The starting design was a 124-residue nanobody modelled against a bacterial histidine triad nucleotide-binding protein, which it gripped with its CDR2 and CDR3 loops. All structures and binding effects described here were computed, and none was measured. Residues are numbered sequentially along each chain, without an antibody numbering scheme.

Target sequence: MNDSLFTKIRKGEIPGNIVYQDELCFAIEDIAPQAPIHILIIPIKEIEKVSDTSEEDINLLGHLLHVSKKIAQDHNLDNSYRLIINNGAKAGQTVFHIHVHLLGGKSLEWHPA

Starting nanobody: QVQLVESGGGSVQAGGSLRLSCAASGSTLSSYVMAWFRQAPGKGREGVAVIGGKSLYFDAVKGRFTISQDNAKNTLYLQMNSLKPEDTAMYYCAAIRPGESGFEALVEESLDYWGQGTQVTVSS

The two are predicted to dock like this:
């Protein structure tokens, strides 16, 4: 139907700072970073929520986590970063296209909901 | 609620420069992702630039315009260099409180607060 906000960025229709791209996903820097490094890893396949995925998407989801690790290494985050996926509006999701938040570059305190 | 008032528009010859200002009141700019949009006669509003902690520019102005923010003065700026006749438009300052990310500020329909606009006219 209509392209998502993230798909429009990937296609160059609106601006975004793409820092990684392969055949399955891409990554962009957040405009309003919540940590010194705040990057979104986004599947090219438009799936609104993790809860909407099926067994066919297992390799894609695993790939997103693998790419998150690679990007963290490229940004010298070593083994200290946080990956967040918000599923649904009540969990804080505002763009309904799966994306993994990679946060790092400082100490991250644990704050359960 | 934040109130936004633009100023600094005017007429300039092609190749010239202008600096637009957007004074904010009622809230601090640092709580928002801020944007400049513009509307040429007979056209829809289009994005120009956004700033949240980082800046992004739409292709038509990249390399010529600079968005910046002075939190001490609670003011957003747009420095416009190398102006072209196609930059002629009403320029609007706009704002949204970010959700989980700042990218919604790239879309006119997502922005909650708008100024009244300031006219920029670029003549050949």
């Amino acid at each position: 139907m209509n392209d998502s906000l993230f798909t429009k960025i990937r296609k160059g229709e609106i601006p975004g700072n793409i820092v990684y791209q392969d055949e399955l996903c891409f990554a962009i820097e957040d405009i309003a970073p919540q940590a010194p490094i705040h990057i979104l890893i986004i599947p090219i396949k438009e799936i609104e929520k993790v809860s909407d995925t099926s067994e066919e998407d297992i390799n894609l989801l695993g790939h997103l986590l693998h790419v998150s690790k690679k990007i963290a290494q490229d940004h010298n985050l070593d083994n200290s970063y946080r990956l967040i996926i918000n599923n649904g509006a009540k969990a804080g999701q505002t763009v309904f296209h799966i994306h993994v938040h990679l946060l790092g570059g400082k100490s991250l305190e644990w704050h359960p909901a | 609620q934040v109130q936004l008032v633009e100023s600094g528009g005017g007429s300039v010859q092609a190749g010239g420069s202008l600096r637009l200002s957007c004074a904010a009141s009622g809230s601090t700019l640092s709580s928002y992702v801020m944007a400049w949009f513009r509307q040429a006669p007979g056209k829809g509003r289009e994005g120009v630039a956004v700033i949240g902690g980082k800046s992004l520019y739409f292709d038509a102005v990249k390399g010529r315009f600079t968005i910046s923010q002075d939190n001490a003065k609670n003011t957003l700026y747009l420095q416009m260099n190398s102006l072209k006749p196609e930059d002629t438009a009403m320029y609007y300052c706009a704002a949204i409180r970010p959700g989980e990310s700042g990218f919604e500020a790239l879309v006119e329909e997502s922005l909650d607060y708008w100024g009244q606009g300031t006219q920029v006219t670029v003549s050949s």

CDR2 lay across the target loops carrying I14, P15 and I31, with the backbones of binder G53 and K54 hydrogen-bonded to that of I31. In CDR3, F103 reached a largely hydrophobic patch formed by the target's helix residues L5, F6 and I9 and strand residues I28 and L40. Binder E100 hydrogen-bonded to the target's N86, H99 and H101 and to the backbone of its T94 and V95.

The first design carried L56K, replacing a CDR2 leucine that rested on the target's P15, G16 and I31. The mutation was predicted to weaken binding greatly. Lysine touched only I31, and binder G53 lost its backbone hydrogen bond to that residue. A flexible, charged chain was probably a poor cover for this nonpolar surface.

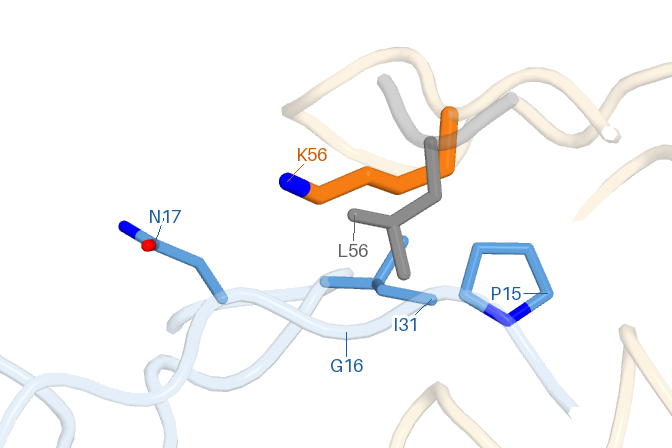
L56K beside target P15, G16, N17 and I31, with the old side chain gray, the new one orange and target residues blue. In every panel, a dashed line is a polar contact in that particular model; some don't hold up in repeat predictions, and the text doesn't count them.

K54Q altered a CDR2 lysine that formed a salt bridge with target E29 and touched I31 and P33. The design ranked about level with the start, which was retained. Glutamine stayed against I31 and hydrogen-bonded to the backbone of D30, while binder P98 met target A32. Either the salt bridge was worth little or the new contacts offset its loss.

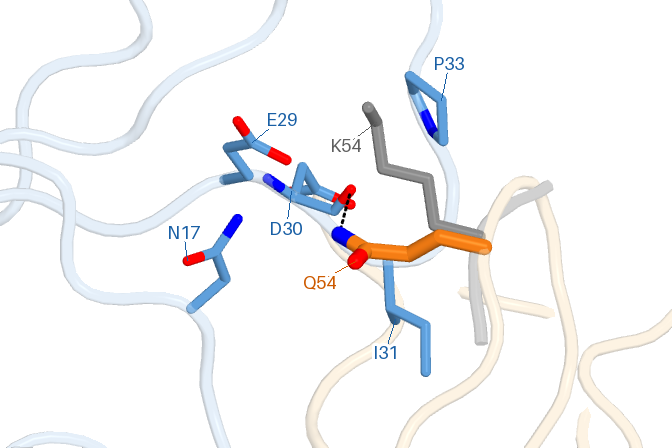
K54Q with target N17, E29, D30, I31 and P33.

In CDR3, G102 hydrogen-bonded through its backbone to target D30. The mutation G102R was predicted to destabilize the complex severely. Arginine lay against the target's I31, A32 and Q34, but the bond to D30 disappeared, suggesting that the long side chain kept the loop from approaching as before.

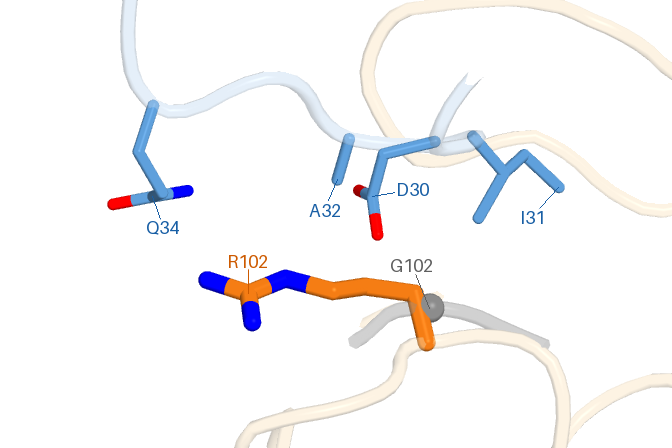
G102R with target D30, I31, A32 and Q34.

F103R replaced the CDR3 phenylalanine that touched the target's L5, F6, I9, L40 and the stretch from I28 to I31. The modelled interaction became much weaker. Arginine still reached L5, I28 and I31 and hydrogen-bonded to the backbone of E29, but binder G102 lost its bond to D30. That new hydrogen bond probably could not repay the cost of placing a charge among hydrophobic residues.

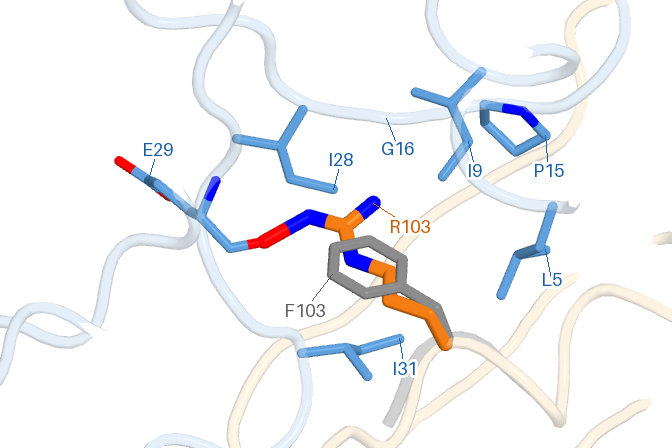
F103R with target L5, I9, P15, G16, I28, E29 and I31.

G99T added a side chain to a CDR3 glycine that only grazed target T94. Predicted binding was essentially unchanged, and the mutation was not kept. Threonine settled against T94, to which binder E100 gained a hydrogen bond. The position evidently had room, although filling it brought no clear benefit.

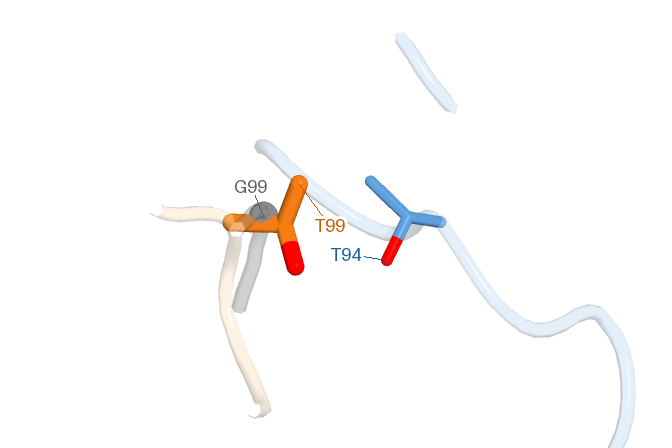
G99T beside target T94.

G102L returned to the glycine whose backbone bonded to target D30. This design ranked far below the start. Leucine touched the target's I31 and A32, but the D30 bond was lost, as was the bond from binder E100 to the backbone of target V95. Since charged and nonpolar replacements both fared badly, the likely problem was bulk, or a backbone shape that glycine adopts most easily.

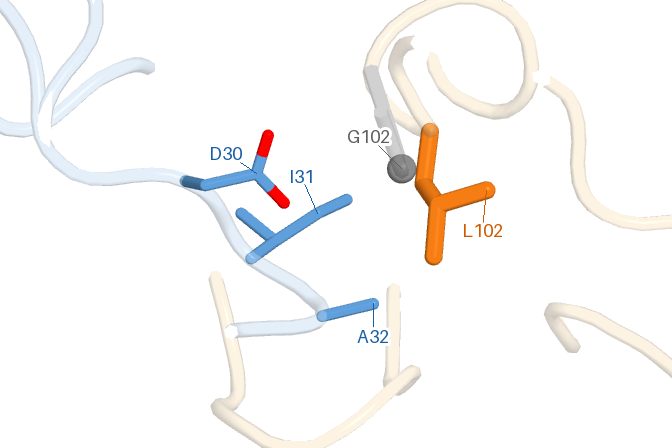
G102L with target D30, I31 and A32.

E104S shortened a CDR3 glutamate that leaned on target V95. A large weakening of binding was predicted. Serine hydrogen-bonded to target T94 but left V95, and nearby binder F103 and L106 lost touch with the target's L5 and P15, respectively. The added polar contact apparently did not make up for poorer nonpolar packing.

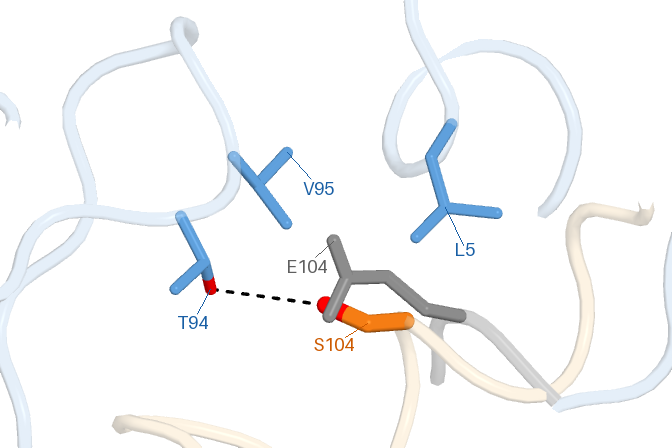
E104S with target L5, T94 and V95.

F58K exchanged the CDR2 phenylalanine covering the target's I14 and P15 for lysine. The modelled complex was strongly destabilized. Lysine merely brushed the target's E13 and P15, forming no salt bridge with the glutamate. Losing the ring probably left the hydrophobic loop surface uncovered.

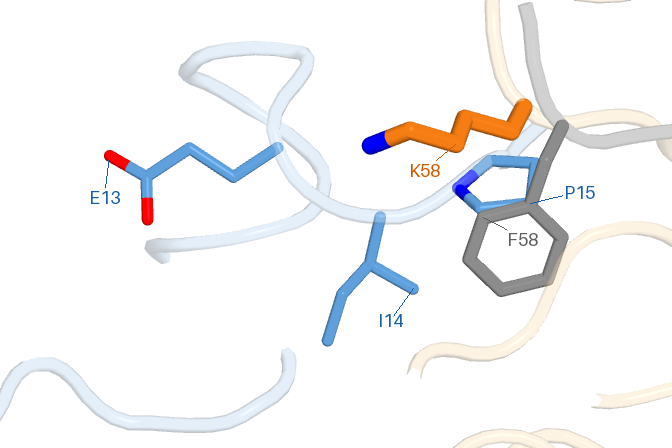
F58K with target E13, I14 and P15.

K54Y placed tyrosine where the CDR2 lysine had paired with target E29 and contacted I31 and P33. The design ranked higher than the start and became the best design so far. Tyrosine lay along the target's N17, E29, D30 and I31 and hydrogen-bonded to the backbone of E29. Glutamine had also removed the charge, with no net gain, so the advantage probably came from the broad ring and its fit. Subsequent designs carried Y54.

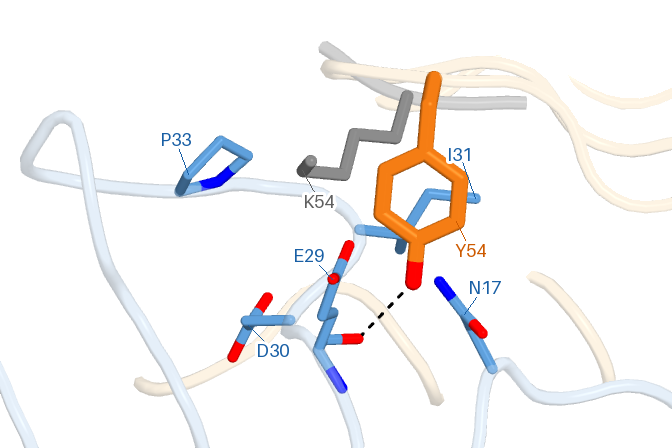
K54Y with target N17, E29, D30, I31 and P33.

On this background, L56H replaced the leucine lying over the target's P15, G16 and I31. The design ranked much lower than the best design so far. Histidine kept those neighbors and added N17, so the contacts alone did not explain the drop. Together with the lysine result, it suggested that this spot preferred an aliphatic side chain to a polar one.

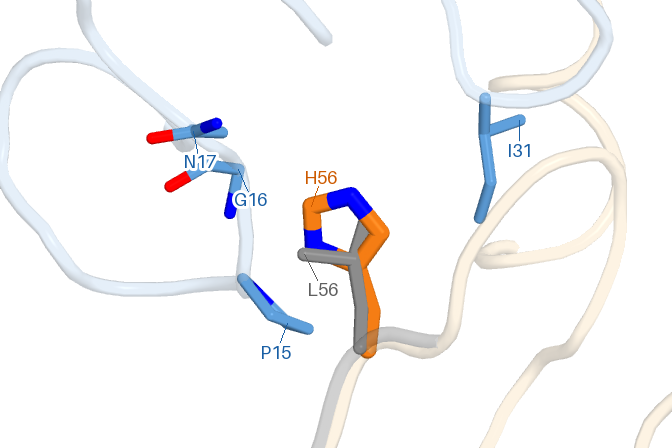
L56H with target P15, G16, N17 and I31.

L106R changed a CDR3 leucine nestled against the target's I9, I14 and P15. Binding was predicted to become far weaker. Arginine found no lasting contact with the target, and a new contact between binder V33 and target I31 was little compensation. The hydrophobic cluster presumably offered nothing to accommodate a charge.

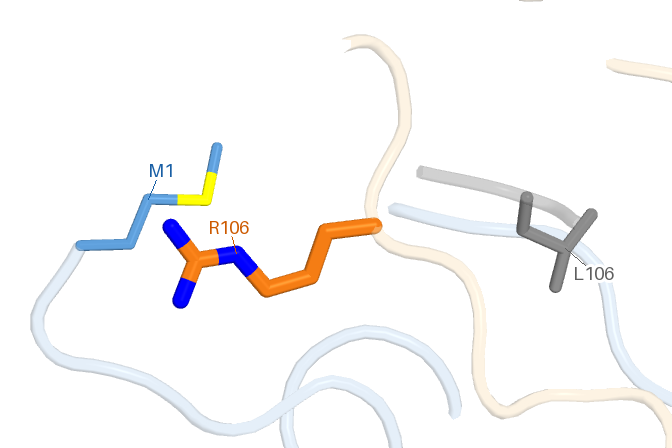
L106R, with the old binder superimposed on the new pose and target M1 drawn.

E104P put proline in place of the glutamate, which in the best design so far touched target V95 and hydrogen-bonded to T94. The mutation was predicted to stabilize the complex and was carried forward with Y54. Proline kept the V95 contact, the backbones of binder G99 and E100 bonded to target Q34, and E100 gained a bond to T94. Unlike serine, proline offered a nonpolar surface to V95, and its ring may have held the loop in a favorable shape.

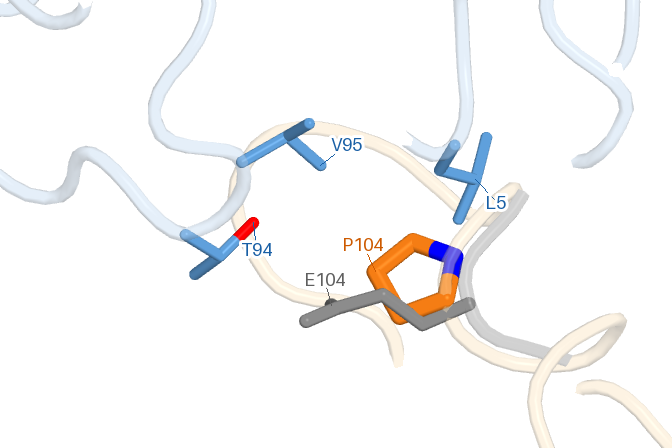
E104P with target L5, T94 and V95.

F103L trimmed the phenylalanine, which now contacted the target's L5, F6, I9, I28, E29, D30 and L40. The modelled interaction grew stronger, and this became the best design so far, with L103 joining Y54 and P104. Leucine touched only I28, D30 and I31, but binder P104 and L106 picked up target L5, and L106 also reached I9. A smaller side chain that stayed nonpolar, as arginine had not, may have let its neighbors settle against the helix.

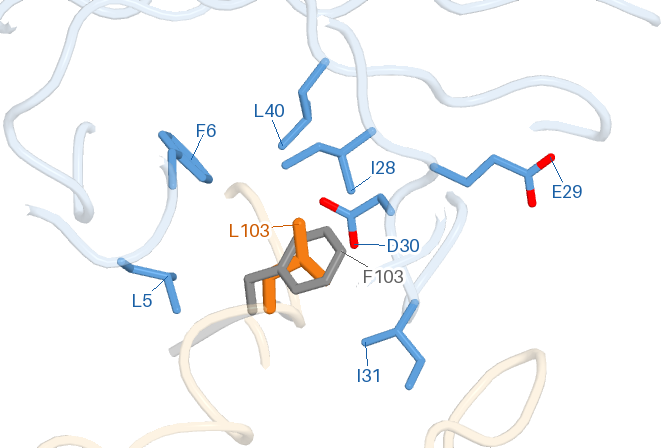
F103L with target L5, F6, I28, E29, D30, I31 and L40.

F58T substituted threonine for the ring resting on the target's I14 and P15. It was predicted to weaken binding and was not adopted. Threonine lost I14 and scarcely reached P15. Like lysine, it seemed unable to replace the broad nonpolar face of phenylalanine.

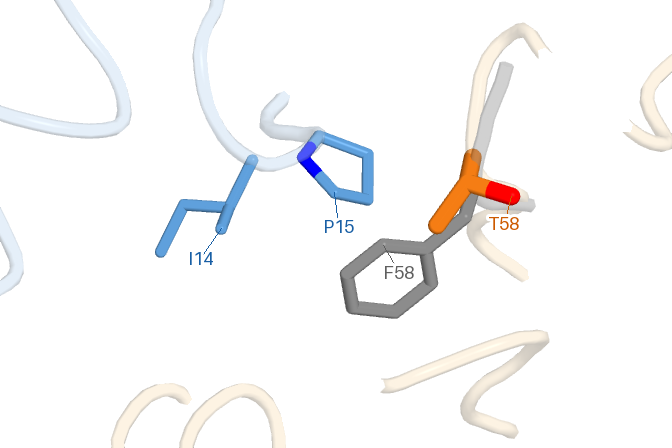
F58T with target I14 and P15.

G53S modified the CDR2 glycine whose backbone paired with that of target I31. The modelled interaction was about as strong as before, so glycine stayed. Serine preserved the pairing, added a hydrogen bond to the I31 backbone and touched target P33. A small side chain fitted, but its extra bond may only have replaced one otherwise made with water.

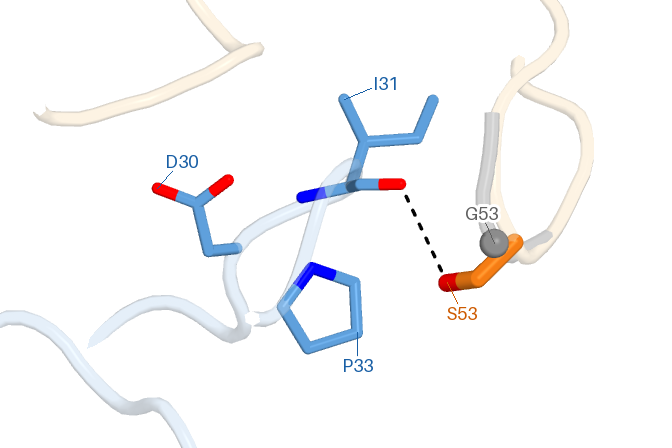
G53S with target D30, I31 and P33.

L106S replaced the leucine that by now touched the target's L5, I9, I14 and P15. The prediction was a sharply destabilized complex. Serine made no persistent target contact, and binder G99, E100 and S101 lost hydrogen bonds to the target's Q34, V95 and D30, respectively. With both a long and a short polar residue faring poorly, leucine appeared to be a hydrophobic anchor that also helped position CDR3.

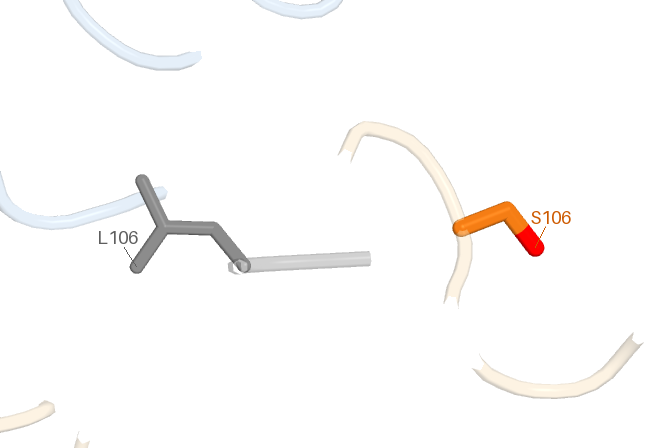
L106S, with the old binder superimposed on the new pose and no target residue near enough to draw.

The best design overall combined K54Y, E104P and F103L. It ranked far higher than the start, and its interface was predicted with confidence.

Final nanobody: QVQLVESGGGSVQAGGSLRLSCAASGSTLSSYVMAWFRQAPGKGREGVAVIGGYSLYFDAVKGRFTISQDNAKNTLYLQMNSLKPEDTAMYYCAAIRPGESGLPALVEESLDYWGQGTQVTVSS

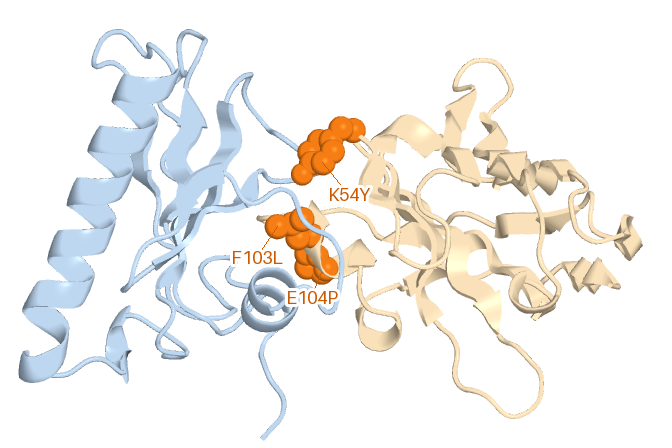
The whole final complex, with the target pale blue, the binder pale orange and side chains that differ from the start as orange spheres.

For this target, the predictions favor nonpolar coverage of the surface running from L5 and I9 through I14 and P15 to I28 and I31. On the binder, that means leucine at 56 and 106, phenylalanine at 58, and a hydrophobic residue at 103, where leucine outranked phenylalanine with Y54 and P104 present. They also favor tyrosine at 54, spread along target E29 to I31, and proline at 104 against target L5 and V95.

The favored polar framework includes backbone bonds from binder positions 53 and 102 to target I31 and D30, with glycine kept at 102. Binder E100 retained its bonds to target N86, H99 and H101, although its importance was never tested by mutation. Positions 53 and 99 accepted small polar residues without predicted gain. The predictions argue against bulk at 102, against charged or polar side chains at 56, 58, 103 and 106, and against trading nonpolar packing for an extra hydrogen bond.